Redesigning a minibinder against a thioesterase-like protein

The target was a fluoroacetyl-CoA-specific thioesterase-like domain-containing protein from Carnobacteriaceae.

Target sequence: MFNTYEKIFTVKESETAEAVGSGSVPVLSTPHMIAYMENTAMDLISEELNETDTSVGVLINVNHLAPTAVNKVVSVEAKQTDKSGKEYTYEIKAYVDEKLIGKATHKRMIVDKEEFMKK

Starting binder: SFYRELSKEELIEELEEILGEDLAKKVEKDLEKLSRRDLRFLIAAYNTGKHMATLRDKLRFVEEQQPHFEDPELAKEVIEAIKEVLKEEQ

The predicted pose of the binder on its target:
């Protein structure tokens, strides 16, 4: 079993910087590239969860390195690089074909789902 | 290691875990035809369909990604081989 996971995402028109108001250009927005990255890490950590737990993102530090047009397929890889108590650290890379378009360091915490929602 | 860093053998082992050993053995020769890049892409596409209820539905999603494989025609052949084994097991 590897501590890594990869998924794909097709860029939608609704996910562009122009569409979400984070910029004026019709290319993949940074917030949605981040969403792809967090989703990938979330699926990776899901193998570690019992039924009553979930994970929540607590930090992401991201570089958006290249623009990506609508309908391009973004491949996202997440790798666990550290675990300290309930906190997990990931290295995440996003690609179009073999071109690196973004990278991040991301932290997630395992929490009890019911207790988290009461707050 | 990232999937991009895995050997072809390691990528096939990941696919065996995904497909189940019985199915994977029946299509092993077909899987071995794919490049490392396309084995990785096959895994990534399958993982993206994870929320779908059945293996058949996940393979349909993978099939829709055919134009994005490095060798789309070979990928189509491999996906069809997997689907044929699934039909025989029903």

Every structure and binding effect described here came from prediction rather than measurement.

The first mutant combined S1E and F41W. The binder's Ser1 had grazed target Thr4 and Lys79, while Phe41, in helix 3, rested on target Ile8 and Val73. Probably, the pair left the binder holding the target less tightly. Trp41 kept the same partners, but binder Tyr3 and Arg4 lost hydrogen bonds, so the larger ring may have nudged the binder out of position.

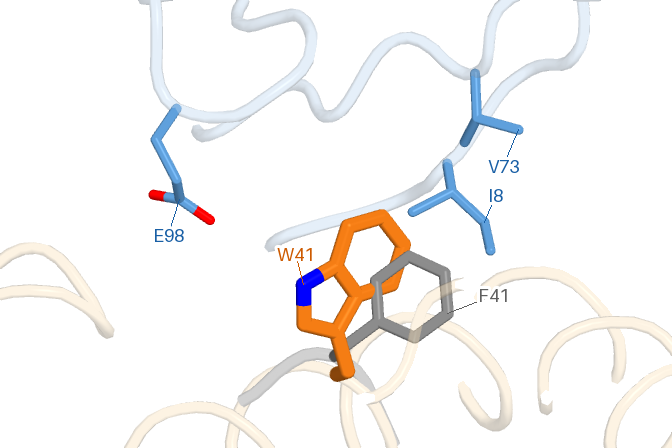
F41W near target Ile8, Val73 and Glu98, with the old side chain gray, the new one orange and target residues blue. In every panel, a dashed line is a polar contact in that particular model; the text goes by what most predictions agree on, which may be fewer bonds.

Next came A44Y and T48Y, in helix 3. Ala44 had lain against target Glu6 and Lys7; Thr48 touched target Lys7 and Ile8 and hydrogen-bonded to the latter's backbone. Predicted binding strength seemed far lower than for the incumbent, still the starting design. The mutant could not be placed reliably, perhaps because two bulky rings did not fit so close to the target's strand.

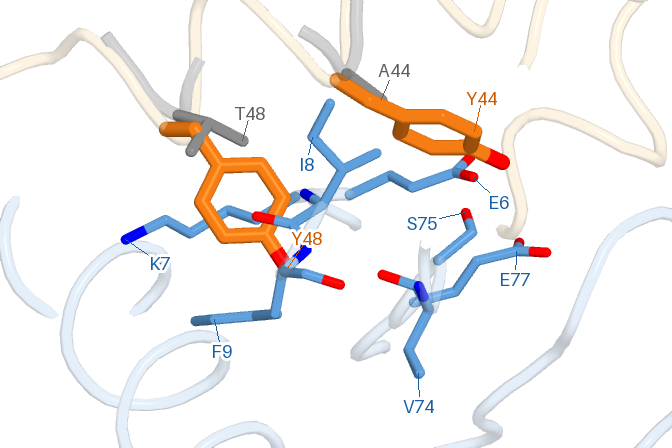
A44Y and T48Y laid onto the earlier pose, near target Glu6, Lys7 and Ile8.

The third mutant paired F2H with E10L. The binder's Phe2, in its opening loop, had covered target Glu77, Ala78, Lys79, Glu91 and Lys93, and Glu10, in helix 1, met the target's own Phe2. Against the incumbent, the pair likely lost on predicted binding. His2 retained only Lys79, and Leu10 found no lasting partner. Phenylalanine may better suit the hydrocarbon stems of those charged side chains.

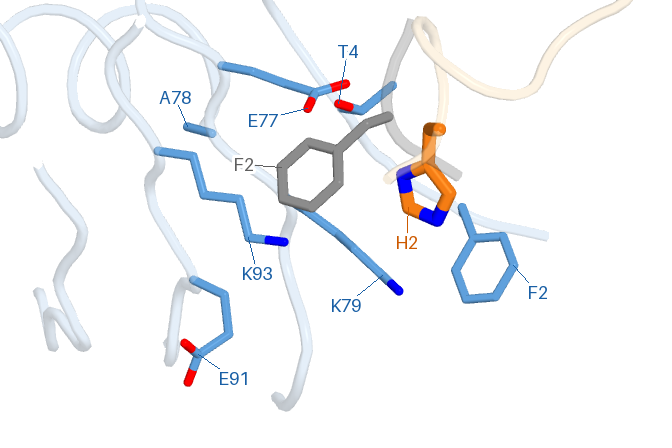
F2H near target Glu77, Lys79, Glu91 and Lys93.

Then came Y3E and R37E. Binder Tyr3 had lain along target Thr4, Tyr5 and Glu6, with a backbone hydrogen bond to Glu77; Arg37, in helix 3, formed a salt bridge with target Asp97. The computed verdict was strongly detrimental. Glu3 made only a hydrogen bond to Thr4, and Glu37 sat near the like-charged target Glu98. Lost aromatic packing and repulsion were both possible causes.

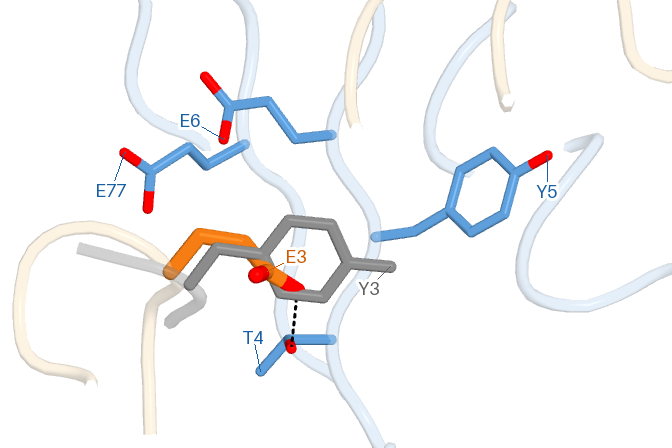
Y3E beside target Thr4, Tyr5, Glu6 and Glu77.

R4Q was tried with A44R. Binder Arg4 had touched target Glu77 and Tyr95, formed salt bridges with Glu77 and Glu98, and hydrogen-bonded to the Asp97 backbone; Ala44 sat on target Glu6 and Lys7. By prediction, the pair probably left binding much weaker. Arg44 made salt bridges with target Glu6 and Glu98, but Gln4 merely brushed Glu98, and binder Phe2 and Tyr3 lost some packing. The new bridges apparently could not make up for a loosened loop.

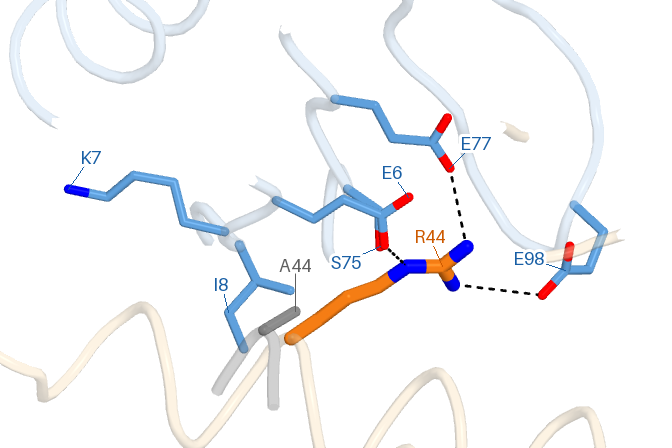
A44R near target Glu6, Ile8, Ser75 and Glu98.

Y3H and R4W replaced the loop residues that had reached target Thr4 through Glu6 and the patch around Glu77. Modelled binding strength seemed lower than for the incumbent. His3 made only glancing contact, while Trp4 lay against target Glu77, Lys93 and Tyr95. Tryptophan offered surface but no positive charge, which may have contributed.

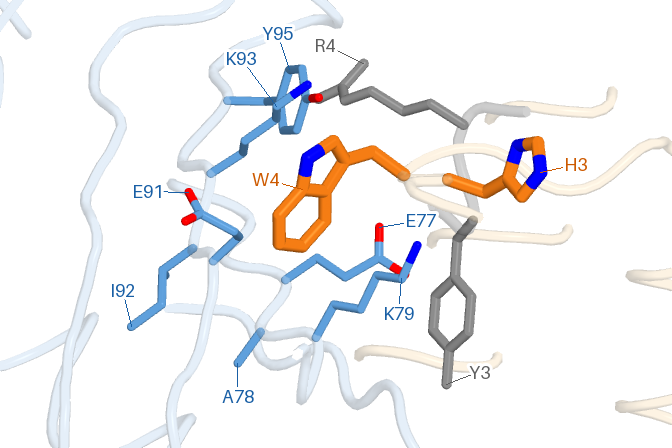
R4W and Y3H near target Glu77, Lys93 and Tyr95, with the old binder laid onto the new pose.

Back in helix 3, the next mutant carried N47R and G49A. Asn47 had touched target Tyr5 and hydrogen-bonded to the Glu6 backbone; Gly49 had no steady partner. Against the incumbent, the pair likely lost on computed binding. Arg47 kept Tyr5 but not the hydrogen bond, a plausible cost, although Ala49, still out of contact, could also have mattered.

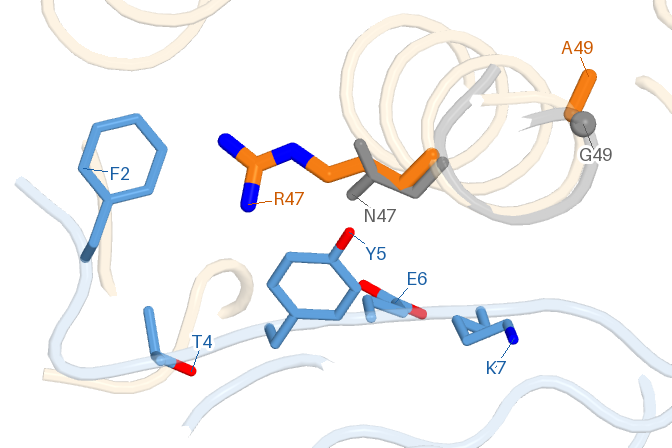
N47R and G49A with target Tyr5, Glu6 and Lys7.

E63Q, in helix 4, and F69M, in a loop, changed residues with no stable target contact. The predicted verdict was beneficial, and this mutant became the incumbent. Neither new residue engaged the target, and binder Leu6 lost touch with target Phe2, so the contacts did not explain the gain.

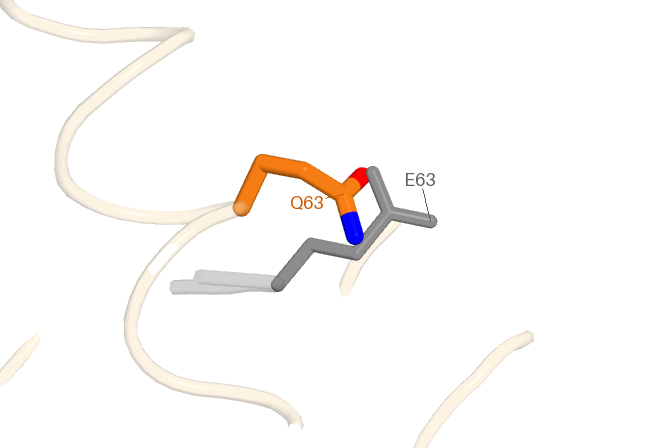
E63Q, with no target residue close enough to draw.

On that background came T48N and F61V. Thr48 had held target Lys7 and Ile8, and Phe61, in helix 4, also leaned on Ile8. In the prediction, the pair probably left the binder attached far less tightly. Asn48 preserved the packing and hydrogen bond with Ile8 but lost Lys7, and Val61 fell out of contact. This suggested that the hydrogen bond needed the surrounding packing too.

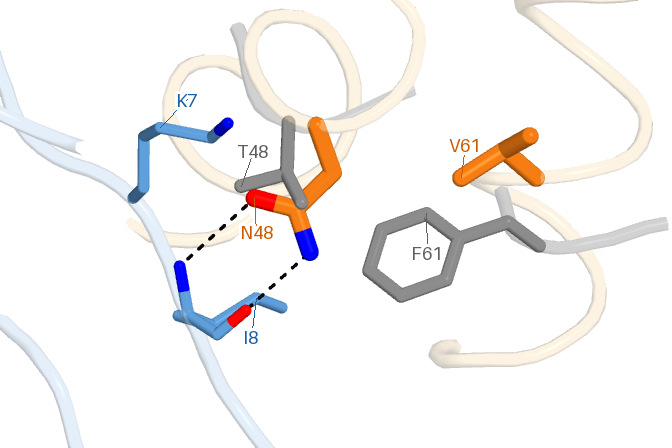
T48N and F61V beside target Lys7 and Ile8.

R37E and N47G replaced the binder's partners for target Asp97 and for target Tyr5 and Glu6, respectively. Predicted binding strength seemed about level with the incumbent, which stayed. Glu37 again approached target Glu98, while Gly47 made a backbone hydrogen bond to Tyr5, perhaps compensating for the lost bond to Glu6. This tolerance pointed to Y3E as the likelier culprit in the fourth mutant.

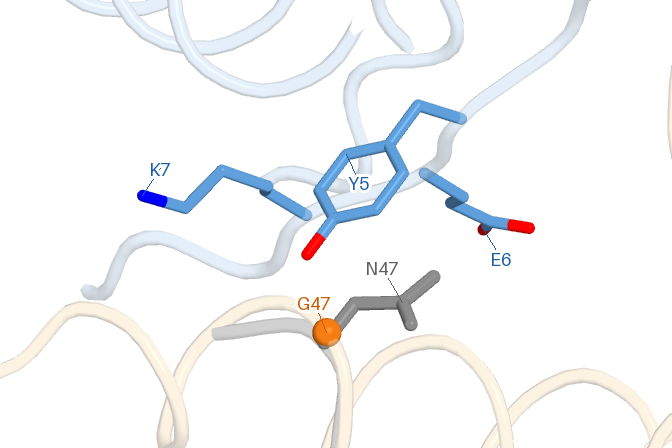
N47G beside target Tyr5, Glu6 and Lys7.

E14M and L31M altered helices 1 and 2, at positions without lasting target contact. Against the incumbent, the pair likely won on modelled binding, and both replacements were carried forward. Neither methionine settled against the target; an effect on the binder's own fold was possible, but the contacts gave no explanation.

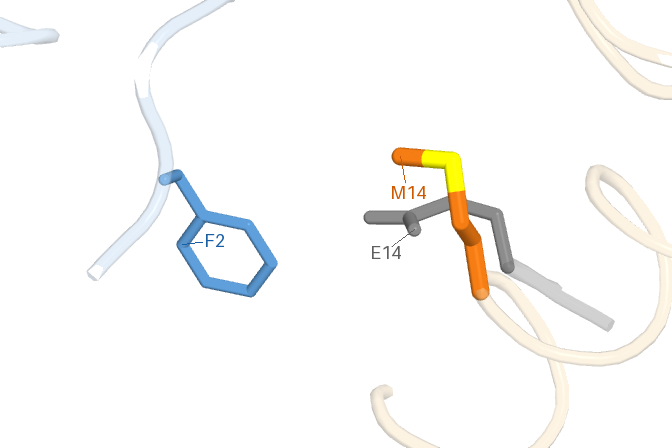
E14M with the target's Phe2.

Y3E returned with T48V. Tyr3 had covered target Thr4 through Glu6, and Thr48 met Lys7 and Ile8 further along that strand. The computed verdict was severely detrimental. No reliable placement emerged. Removing both the aromatic ring and threonine's hydrogen-bonding hydroxyl may have released both ends of the strand.

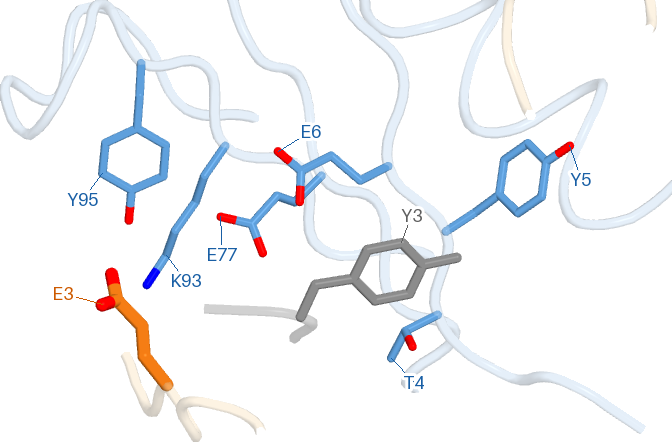
Y3E laid onto the earlier pose, near target Thr4, Tyr5, Glu6 and Glu77.

F2P and N47I followed, replacing the ring on the target patch around Lys79 and the amide bonded to the target's Glu6 backbone. Probably, they left the modelled complex much less tightly bound. Pro2 reached only target Glu77, Ile47 kept only target Tyr5, and binder Ser1 and Arg4 lost backbone hydrogen bonds. Proline may have distorted the loop.

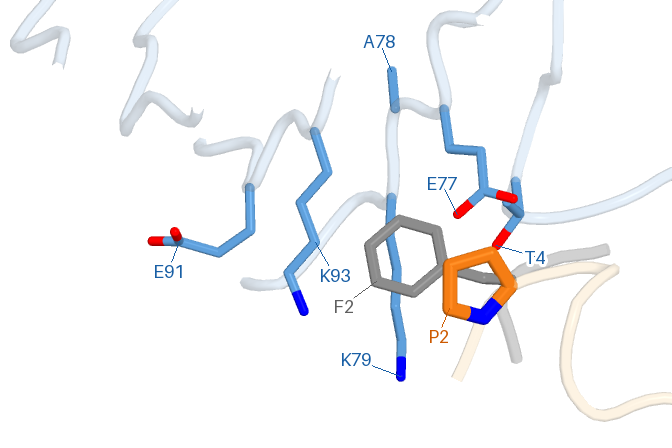
F2P near target Glu77, Lys79, Glu91 and Lys93.

Q63E reversed an earlier replacement and came with K76E, in helix 5; neither old residue had steadily touched the target. Computed binding strength seemed roughly level with the incumbent, which was retained. Both glutamates stayed out of contact. The tie hinted that F69M had mattered more than E63Q, unless K76E masked a loss.

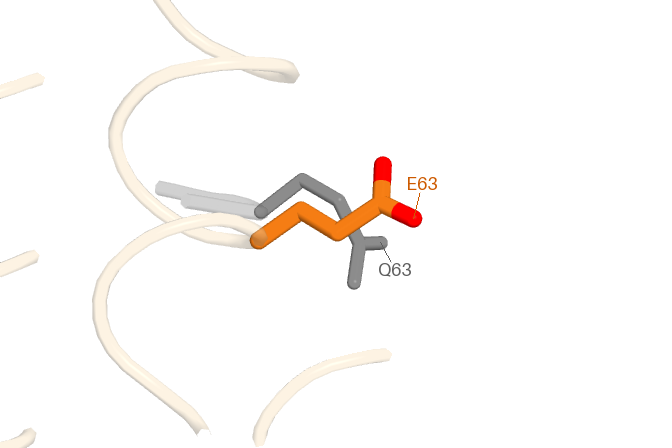
Q63E, with no target residue near enough to show.

N47H was paired with H68N. Asn47 had engaged target Tyr5 and Glu6, and His68, in helix 4, rested on target Val73. Against the incumbent, the pair likely lost on predicted binding. His47 touched Tyr5 without the hydrogen bond, and Asn68 scarcely reached Val73; either change could have been responsible.

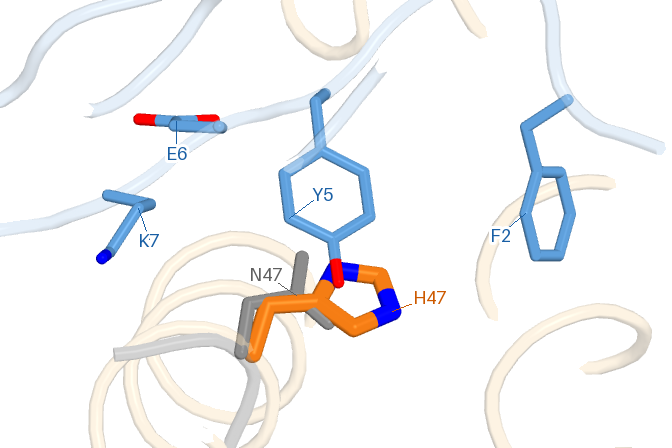
N47H near target Phe2, Tyr5, Glu6 and Lys7.

N47H, at that same contact with target Tyr5 and Glu6, was also combined with E28I, at a helix 2 position with no steady partner. The predicted verdict was strongly detrimental. His47 again kept only Tyr5, and Ile28 stayed off the target. The missing hydrogen bond may have contributed, but the contacts did not explain the size of the drop.

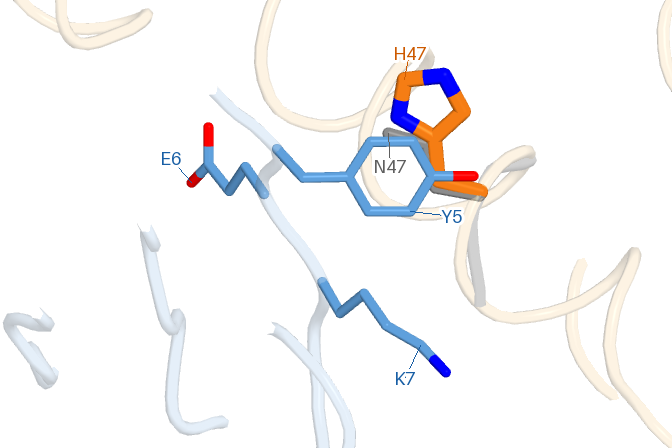
N47H beside target Tyr5, Glu6 and Lys7.

The best design overall carried E14M, L31M, E63Q and F69M. It was predicted to bind far better than the start, with a confidently modelled interface.

Final binder: SFYRELSKEELIEMLEEILGEDLAKKVEKDMEKLSRRDLRFLIAAYNTGKHMATLRDKLRFVQEQQPHMEDPELAKEVIEAIKEVLKEEQ

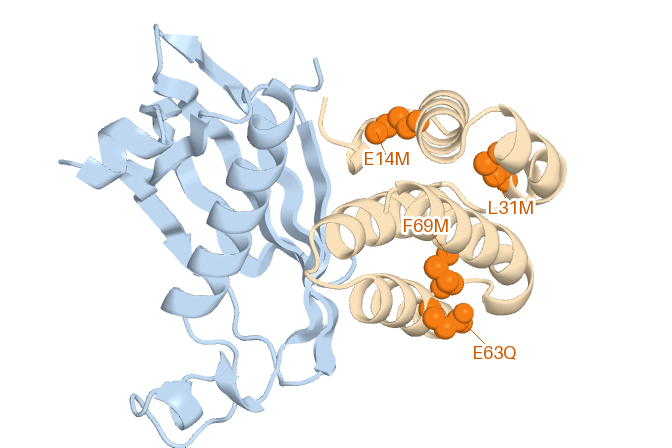
The final complex, with the target pale blue, the binder pale orange and side chains that differ from the start as orange spheres.

So what did this target want? The predictions favored a binder loop with aromatic Phe2 and Tyr3 lying across the target's strands, and positive Arg4 meeting target Glu77 and Glu98. In helix 3 they favored small Ala44, with Asn47 and Thr48 hydrogen-bonding to the target's backbone, although glycine was tolerated at 47. Binder Phe41, Phe61 and His68 supplied rings for the hydrophobic patch at target Ile8 and Val73.

The predictions argued against stripping the loop of its rings or charge, crowding positions 44 and 48, putting larger residues at 47, or shrinking the cover over that patch. Because replacements came in pairs, these individual preferences remained inferences. The only predicted gains came from keeping the interface residues and changing positions outside it.